# Sec24B and a 78-Residue Minibinder: An Interface Read Mutation by Mutation

The target is protein transport protein Sec24B.

Target sequence: MNFEVRPPQPSCYLFALDVSRAAVESGYLRVFCDTLLDELDRLPGDSRTQIGFITFDDSVHFYDLSEGLTQPRMMVVGDVDDVFPPSPDGLLVNLNESRDLVQDLLTQLPEWFAGNHNTRSCLGAALQAAYKLVVGVKEE
Starting binder sequence: MNIPIPILEIVESLEQAERNAEKAKKDFKKLPEENGDDDFDLESSIVETKNGFLIQIMLISKDDDPDAKPLDVASFLR

Co-folded model of the target and the binder:
């Protein structure tokens, strides 16, 4: 028998969130962030659970949540026709190890994009970004 | 990975939501063909909210637990 069995991957919670003007004005971002903050300790998973965030309007934004940073760091990818994760590390992080940074990000996102004037939302690029980030995790 | 990944967008009209979802799914299918071994599926839904139409695209790995349920993000927005 030549079948190779790969071990299960850890749970990975990746969210890609529209932050265009219409989305921000809808109020959904604040509700999502507040609700996820409240649910963070109850997410299904174990000690290996990973989490990450992407936001998008006319560009795609990745968030570096590396343990050791004092606050989350946004990394902007403006070339939406060929999106790649801008860093090999820190974009998907262990939830338990980076919990404070995750909480800080969820607290700050609605305020960071309040008043955003960008009207476009590049859904296809965000999907590609999420795919490429996840494919990298599966290979590790 | 055992949890579908939500990509969320809000637009003002159902017609635009349908176009955006269809385009994203079509473009994603090109990615698997170019890579040659992609095991991901997409599912999409459009939900009317008080502020617009929520597009929810779920990126699903075929290697994940088939019984895994996505986080119910639409319930967050009630």
């Amino acid at each position: 028998m030549n079948f190779e069995v790969r071990p299960p991957q850890p749970s990975c919670y990746l969210f890609a969130l529209d932050v265009s003007r219409a989305a921000v004005e809808s109020g959904y971002l604040r509700v999502f962030c507040d609700t996820l903050l409240d649910e963070l300790d109850r997410l299904p998973g174990d000690s290996r659970t990973q989490i990450g965030f992407i936001t998008f309007d006319d560009s795609v934004h990745f968030y570096d949540l590396s343990e050791g940073l004092t606050q989350p760091r946004m990394m902007v990818v403006g070339d939406v026709d060929d999106v790649f994760p801008p860093s090999p590390d820190g974009l998907l992080v262990n939830l338990n190890e980076s919990r404070d940074l995750v909480q800080d990000l969820l607290t700050q996102l609605p305020e960071w994009f309040a008043g955003n004037h960008n009207t476009r939302s590049c859904l296809g690029a965000a999907l590609q970004a999420a795919y490429k980030l996840v494919v990298g995790v599966k290979e590790e | 990975m055992n949890i579908p990944i939500p990509i969320l967008e809000i637009v003002e009209s159902l017609e635009q939501a349908e176009r955006n979802a269809e385009k994203a799914k079509k473009d994603f299918k090109k990615l698997p063909e170019e890579n040659g071994d992609d095991d991901f599926d997409l599912e999409s839904s459009i939900v009317e909210t008080k502020n617009g139409f929520l597009i929810q695209i779920m990126l699903i790995s075929k290697d994940d637990d088939p019984d895994a349920k996505p986080l119910d993000v639409a319930s967050f927005l009630r």

Every structure and every binding effect described here is a computer prediction; nothing has been measured.

## The first binder strand

The first mutant carries I7M. Binder residue I7 sits on strand 1, its side chain against the target's A16, F56, L123 and L127. The mutant scores below the template in predicted binding, so I7 stays. M7 keeps A16, L123 and L127 and reaches A126, but loses F56. Nearby, E9 loses its contact with S121, and the backbone of I10 its hydrogen bond to D18. Methionine is flexible and unbranched, and may fill this site less firmly than isoleucine.

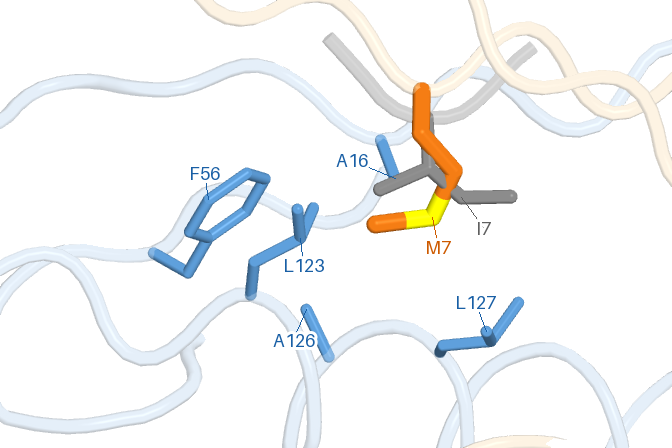
Close-up of I7M, with the old side chain gray, the new one orange and the target's A16, F56, L123, A126 and L127 blue. Each close-up shows one of several predicted models, with close polar atoms joined by dashes; some don't hold up in repeat predictions, and the text doesn't count them.

The next mutant carries P4Q, near the start of the same strand, where P4 has no lasting contact with the target. Computed binding goes up by a large margin, and Q4 joins the template. The backbone of Q4 now pairs with the target's C12 and L14, and its side chain meets Y13. The neighboring N2 also pairs through its backbone, with P10 and C12. Proline has no backbone N–H to offer a hydrogen bond, so removing it probably lets this end of the strand pair with the target. The gain comes even though D63 loses a salt bridge with K138.

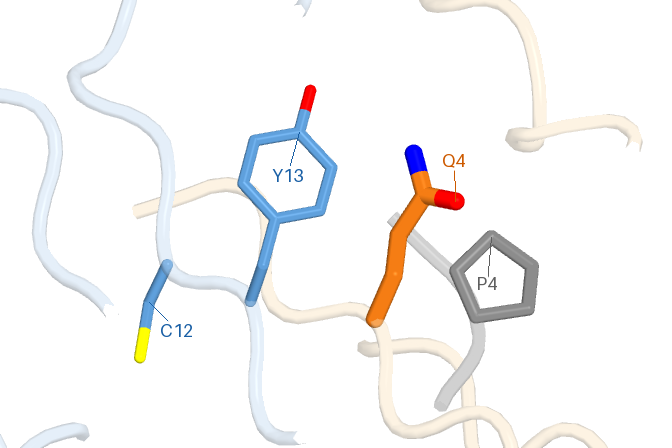
Close-up of P4Q with the target's C12 and Y13.

## Strand 1, helix 1 and the C-terminal segment

Four mutations come together in the next mutant: L8A on strand 1, F28Y and L31F on helix 1, and L71F in a loop. In the template, L8 pairs by backbone with the target's A16 and D18 while its side chain touches L17, Y28 and F32. F28 lies against L127 and Y131, L31 against Q128 and Y131, and L71 against Y13, F15 and L43. The modelled interface is about as good as before, and the template stands. A8 keeps the backbone pairing but loses all three side-chain contacts. Y28 keeps its partners, F31 adds L127, and F71 trades Y13 for F32. The lost and added contacts may offset each other, though the set cannot show how much each matters.

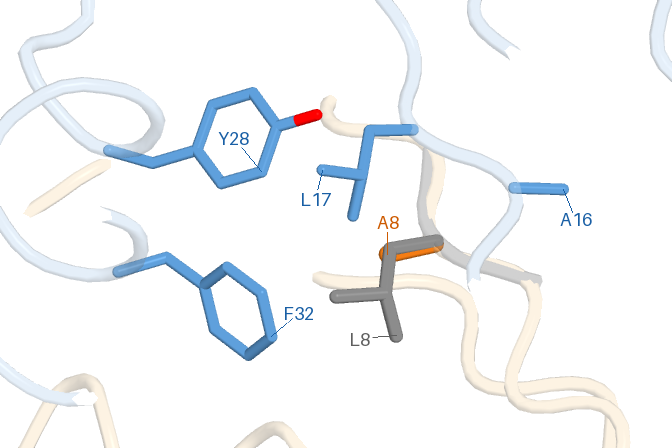
Close-up of L8A with the target's A16, L17, Y28 and F32.

Another mutant combines L8P, E9Q, N20D and F28W. E9 on strand 1 touches D18 and L123 and hydrogen-bonds to S121, with its negative charge close to that of D18. N20, on helix 1, only grazes L123. Computed binding falls drastically, and the template is kept. The binder settles in a different pose: P8 lies near D18, A23 and Y28, Q9 has only slight contact with S26 and Y28, D20 has no lasting contact, and W28 reaches only L123. A proline inside a paired strand is a likely contributor, since it cannot supply a backbone N–H, but the four mutations are not separated.

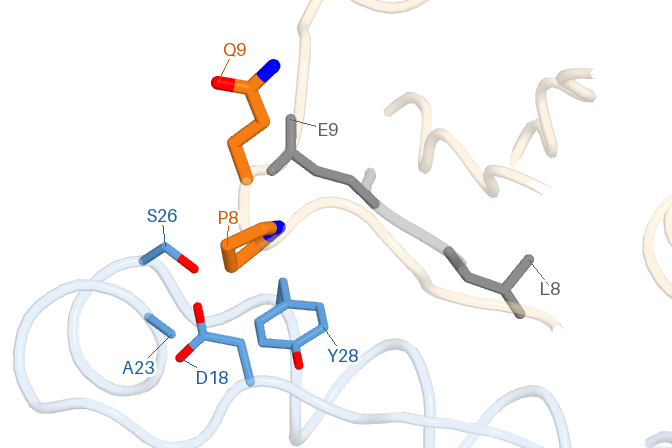
Close-up of L8P and E9Q, the old binder laid onto the new pose, with the target's D18, A23, S26 and Y28.

Position 8 changes again in a mutant with L8F, D39E, L59I and L77A. D39, in a loop, touches the target's K138; L59, on strand 3, touches Y131; L77, on helix 2, touches Y28, V31 and F32. This mutant scores level with the template in the predictions and does not replace it. F8 preserves every contact of L8, and E39 still meets K138. I59 shifts to a faint contact with L127, and A77 retains only a trace of V31. Phenylalanine, like leucine, is large and nonpolar, which may be why position 8 accommodates it.

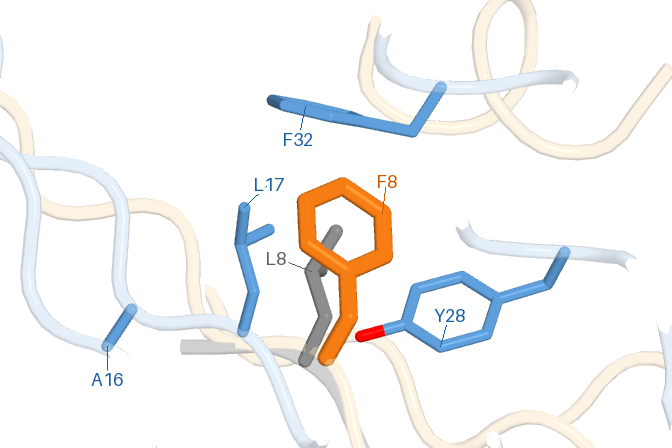
Close-up of L8F with the target's A16, L17, Y28 and F32.

Next come I5L, E9Q, F28Y and L71W. I5, on strand 1, sits against the target's L14, A130 and V134. The modelled interface deteriorates, and the template holds. L5 and Y28 retain their predecessors' contacts, and Q9 keeps D18, L123 and S121 without the negative charge. W71, however, touches only L43, having lost Y13 and F15. The larger tryptophan may fit poorly there, although the other mutations could contribute.

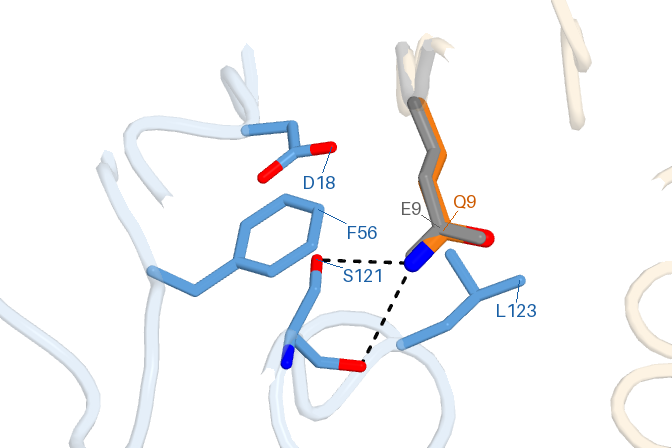
Close-up of E9Q with the target's D18, F56, S121 and L123.

L31F is then made alone, with L31 resting on the target's Q128 and Y131. Predicted binding is essentially unchanged, and L31 remains in the template. F31 keeps both contacts and adds L127, while A24 loses L123 and F28 loses L127. The gain in one place may be paid for in the other.

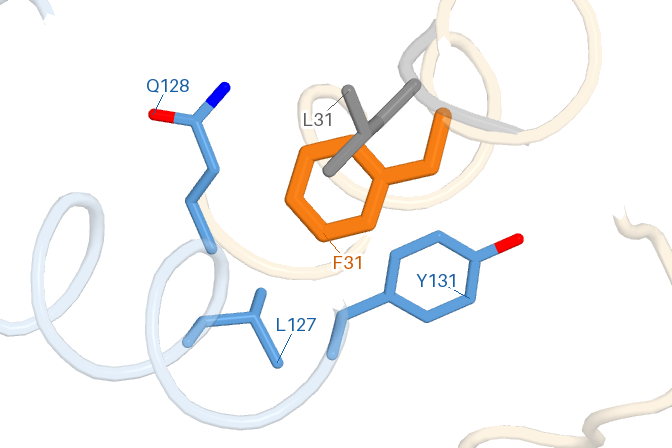
Close-up of L31F with the target's L127, Q128 and Y131.

## The N-terminal end and the basic residues

The mutant with M1Y, N2L, P6I and D64E alters both a strand and a loop. M1 touches the target's P10, C12 and V137, and N2 pairs by backbone with P10 and C12. P6 touches F15 and pairs with A16, and D64 forms salt bridges with R6 and K138. The mutant's computed score drops below the template's, which carries on. Y1 gains hydrogen bonds to Q9 and Q50 but loses V137, L2 keeps its pairing, and I6 adds backbone pairing with L14. E64 loses both salt bridges, and D37 its contacts with Y131. Losing those charge pairs may outweigh the gains.

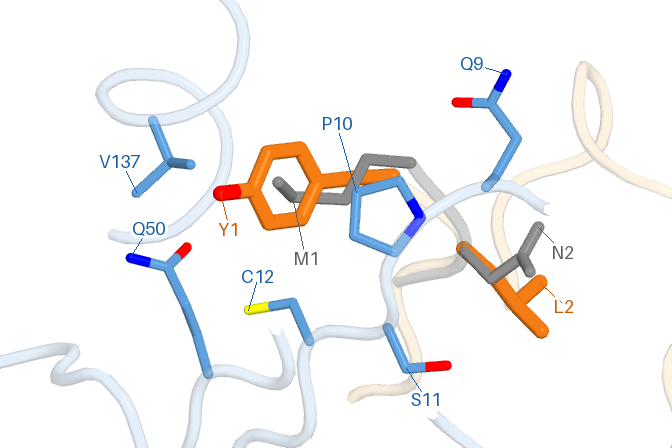
Close-up of M1Y and N2L with the target's Q9, P10, S11, C12, Q50 and V137.

A further mutant has I3S, I5Y, D64W and F76Y. I3 touches the target's V134 and K138; F76, on helix 2, touches F32, T35 and L36. In the predictions this mutant, too, scores below the template and is set aside. S3 now meets only C12, Y5 gives up L14 and A130 for C12, and W64 has no lasting contact. Y76 keeps all three partners. Small, polar serine probably offers less to the nonpolar surface than isoleucine, but its share of the loss is unknown.

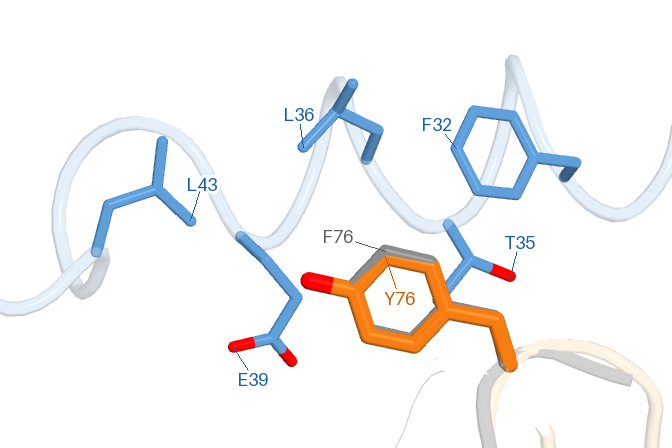
Close-up of F76Y with the target's F32, T35, L36, E39 and L43.

## Strand 1 and helix 2

P6I returns, now with E9N, T49I and F76W. T49, on strand 2, has no lasting target contact. The modelled interface improves, and all four mutations enter the template. I6 pairs by backbone with both L14 and A16 of the target. N9 hydrogen-bonds to D18 and S121 and still touches L123, I49 lightly meets S26 and Y28, and W76 keeps F32, T35 and L36. Replacing E9 removes a negative charge beside D18, a plausible benefit, but the four contributions cannot be told apart.

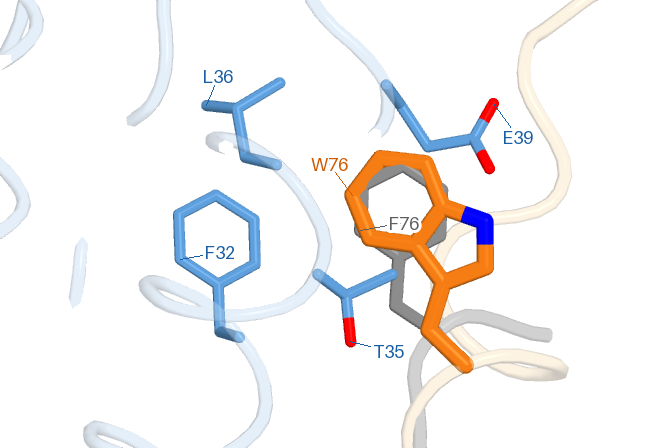
Close-up of F76W with the target's F32, T35, L36 and E39.

I10V is tested alone at the end of strand 1. The backbone of I10 hydrogen-bonds to the target's D18, and its side chain touches A23 and Y28. Computed binding barely moves, and I10 stays. V10 repeats every one of these contacts, and L54 gains Y28. Both side chains are branched and nonpolar, a similarity that probably explains the small effect.

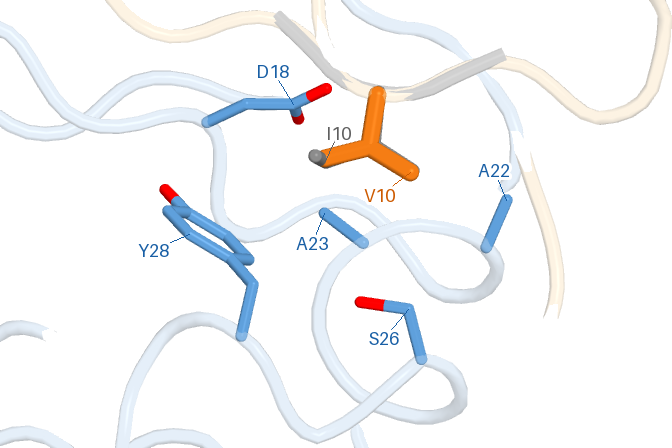
Close-up of I10V with the target's D18, A22, A23, S26 and Y28.

## Helix 1 beside Y131

N35F is also made alone, on helix 1, where N35 has only a light contact with the target's Y131. The mutant scores about the same as the template in predicted binding and is not carried forward. F35 lies fully against Y131 and also touches K132. The contacts do not explain why this larger surface brings no clear gain.

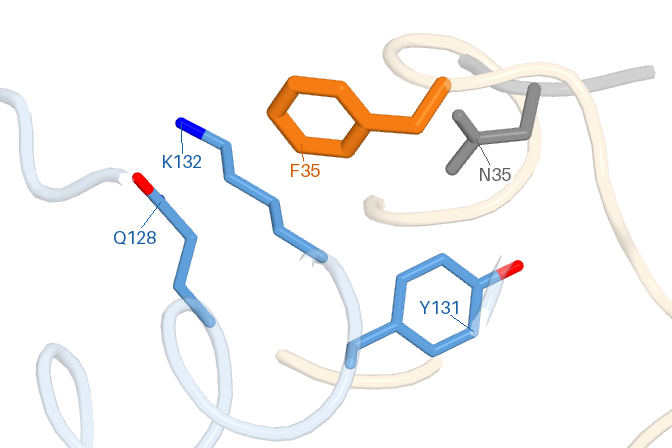
Close-up of N35F with the target's Q128, Y131 and K132.

The following mutant joins I10V and N35F to P32Q and D64N. P32 lightly touches the target's Y131, and D64 lightly touches R6. Here the modelled interface improves, and the whole set joins the template. V10 and F35 make the contacts just described, while Q32 and N64 touch no more than their predecessors. Elsewhere, N2 gains a side-chain hydrogen bond to the backbone of Q9, and D37 gains contact and a hydrogen bond with Y131. Since I10V and N35F were each neutral alone, the benefit may depend on the combination or on the other two mutations; the contacts do not settle it.

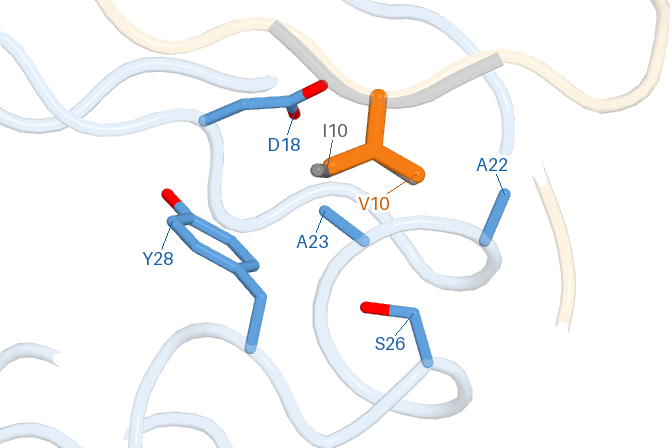
Close-up of I10V with the target's D18, A22, A23, S26 and Y28.

## The strand's start, the loops and helix 2

I3D, F28M, D37F and W76R make up the next mutant. In the current template, I3 touches the target's C12, V134 and K138, F28 touches Y131, D37 hydrogen-bonds to Y131 and forms a salt bridge with K138, and W76 covers F32, T35 and L36. Computed binding goes down, and the template is retained. D3 hydrogen-bonds to the backbone of C12 but loses the other contacts, M28 touches L127 and Y131, and F37 swaps its polar contacts for V135. R76 forms a salt bridge with E39 yet keeps only T35 of its earlier partners. Charged groups likely suit the nonpolar patches poorly, though no single mutation can be blamed.

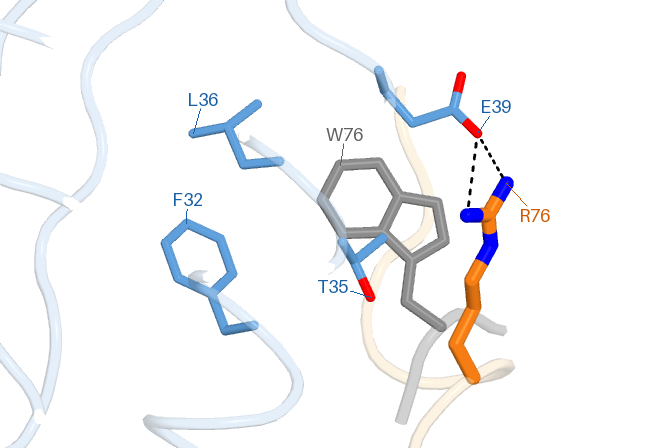
Close-up of W76R with the target's F32, T35, L36 and E39.

I5V, D27W, L31Y and D65Q follow. I5 touches the target's L14, A130 and V134, D27 grazes G124 and L127, and L31 touches L127, Q128 and Y131. D65 forms a salt bridge with R6 and hydrogen-bonds to the backbone of Q9. The predictions put this mutant level with the template, which remains in place. V5 loses A130, W27 gains L123, and Y31 adds a hydrogen bond to the backbone of G124. Q65 cannot form the salt bridge, being uncharged, but hydrogen-bonds to the backbone of P7 and Q9. These exchanges may roughly cancel.

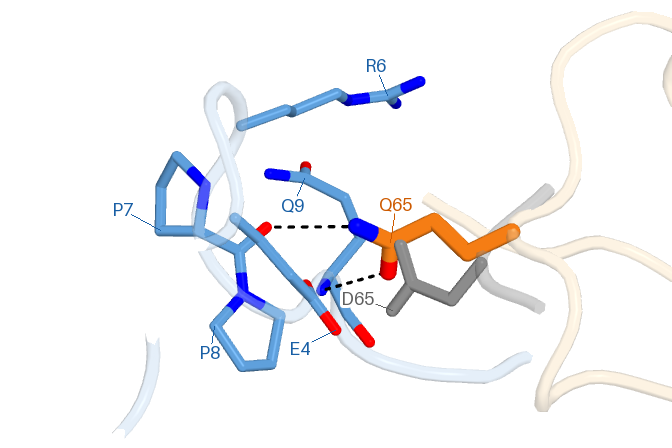
Close-up of D65Q with the target's E4, R6, P7, P8 and Q9.

## The middle of strand 1

I7F revisits the position of the first mutation, where I7 now touches the target's A16, F56 and L127. Predicted binding is about equal, and I7 is kept. F7 loses F56 but reaches L123, A126 and A130, while N20 and I57 each lose L123. The larger nonpolar ring may make up for what is lost around it.

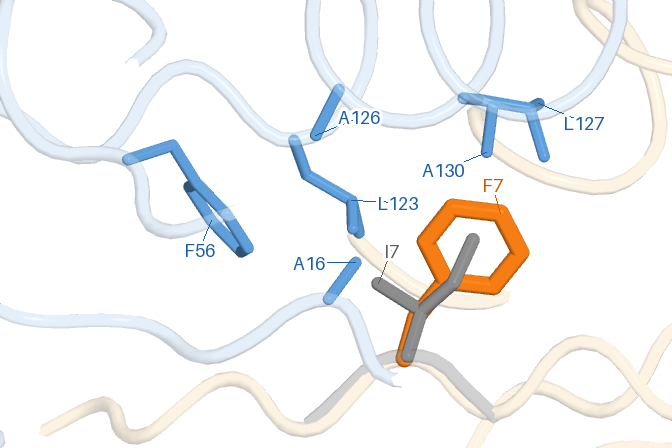
Close-up of I7F with the target's A16, F56, L123, A126, L127 and A130.

The mutant with N9E, V10I, E12D and F35N restores three earlier residues and alters E12, a loop residue that grazes the target's A22. N9 hydrogen-bonds to D18 and S121, V10 touches A23 and Y28, and F35 touches Y131 and K132. Its modelled interface is on a par with the template's, and nothing is carried forward. E9 keeps S121 but again sets its charge near D18, I10 matches V10, D12 has no lasting contact, and N35 hydrogen-bonds to Y131 while losing K132. The contacts give no clear reason to prefer either set.

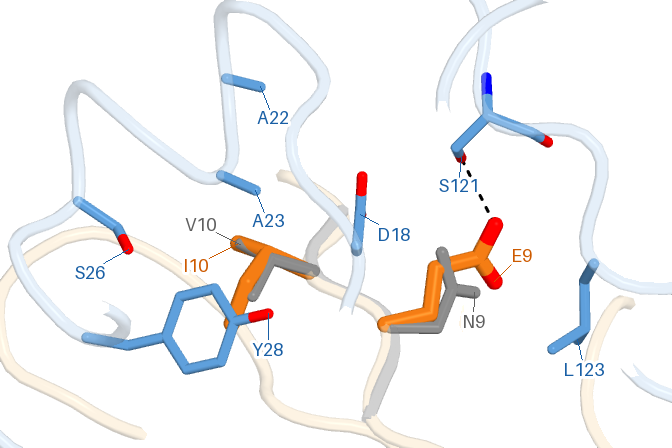
Close-up of N9E and V10I with the target's D18, A22, A23, S26, Y28, S121 and L123.

The best design overall is therefore the template formed when I10V, P32Q, N35F and D64N joined P4Q, P6I, E9N, T49I and F76W. Its predicted binding is far above that of the starting binder.

Final binder sequence: MNIQIIILNVVESLEQAERNAEKAKKDFKKLQEEFGDDDFDLESSIVEIKNGFLIQIMLISKDNDPDAKPLDVASWLR

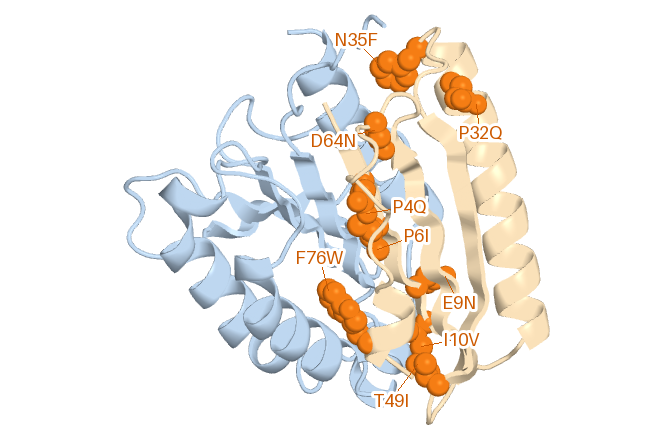
The whole final complex, with the target pale blue, the binder pale orange and the side chains that differ from the start shown as orange spheres.

## What this target wants from a binder

The predictions favor a first strand that pairs by backbone with the target from P10 to D18. P4Q, made alone, gives the clearest lesson: avoid proline at position 4. Proline at position 8 appears only in a much weaker group of four, so the warning there is more tentative.

Along that strand, nonpolar side chains suit positions 3, 5, 7, 8 and 10. At position 7, isoleucine and phenylalanine score alike, while methionine did worse in the starting design. Valine matches isoleucine at position 10. Serine and aspartate at position 3 occur only in weaker groups. Position 9 can use a polar residue facing D18 and S121; asparagine arrived with a gain, but restoring glutamate in a group cost nothing clear.

On helix 1, position 31 accepts leucine or phenylalanine against L127, Q128 and Y131, and position 35 accepts asparagine or phenylalanine. On helix 2, a large aromatic residue at position 76 covers F32, T35 and L36; arginine there came with a loss, in a group. Leucine at position 71 is a sound choice beside F15 and L43, while tryptophan is doubtful.

Acidic loop residues, such as D37, D39, D63 and D65, suit the basic R6 and K138. No single salt bridge is shown to be essential, since D65Q lost one within a group that scored level. Overall, the predictions favor keeping the strand paired, its nonpolar contacts filled and negative charge near the basic residues.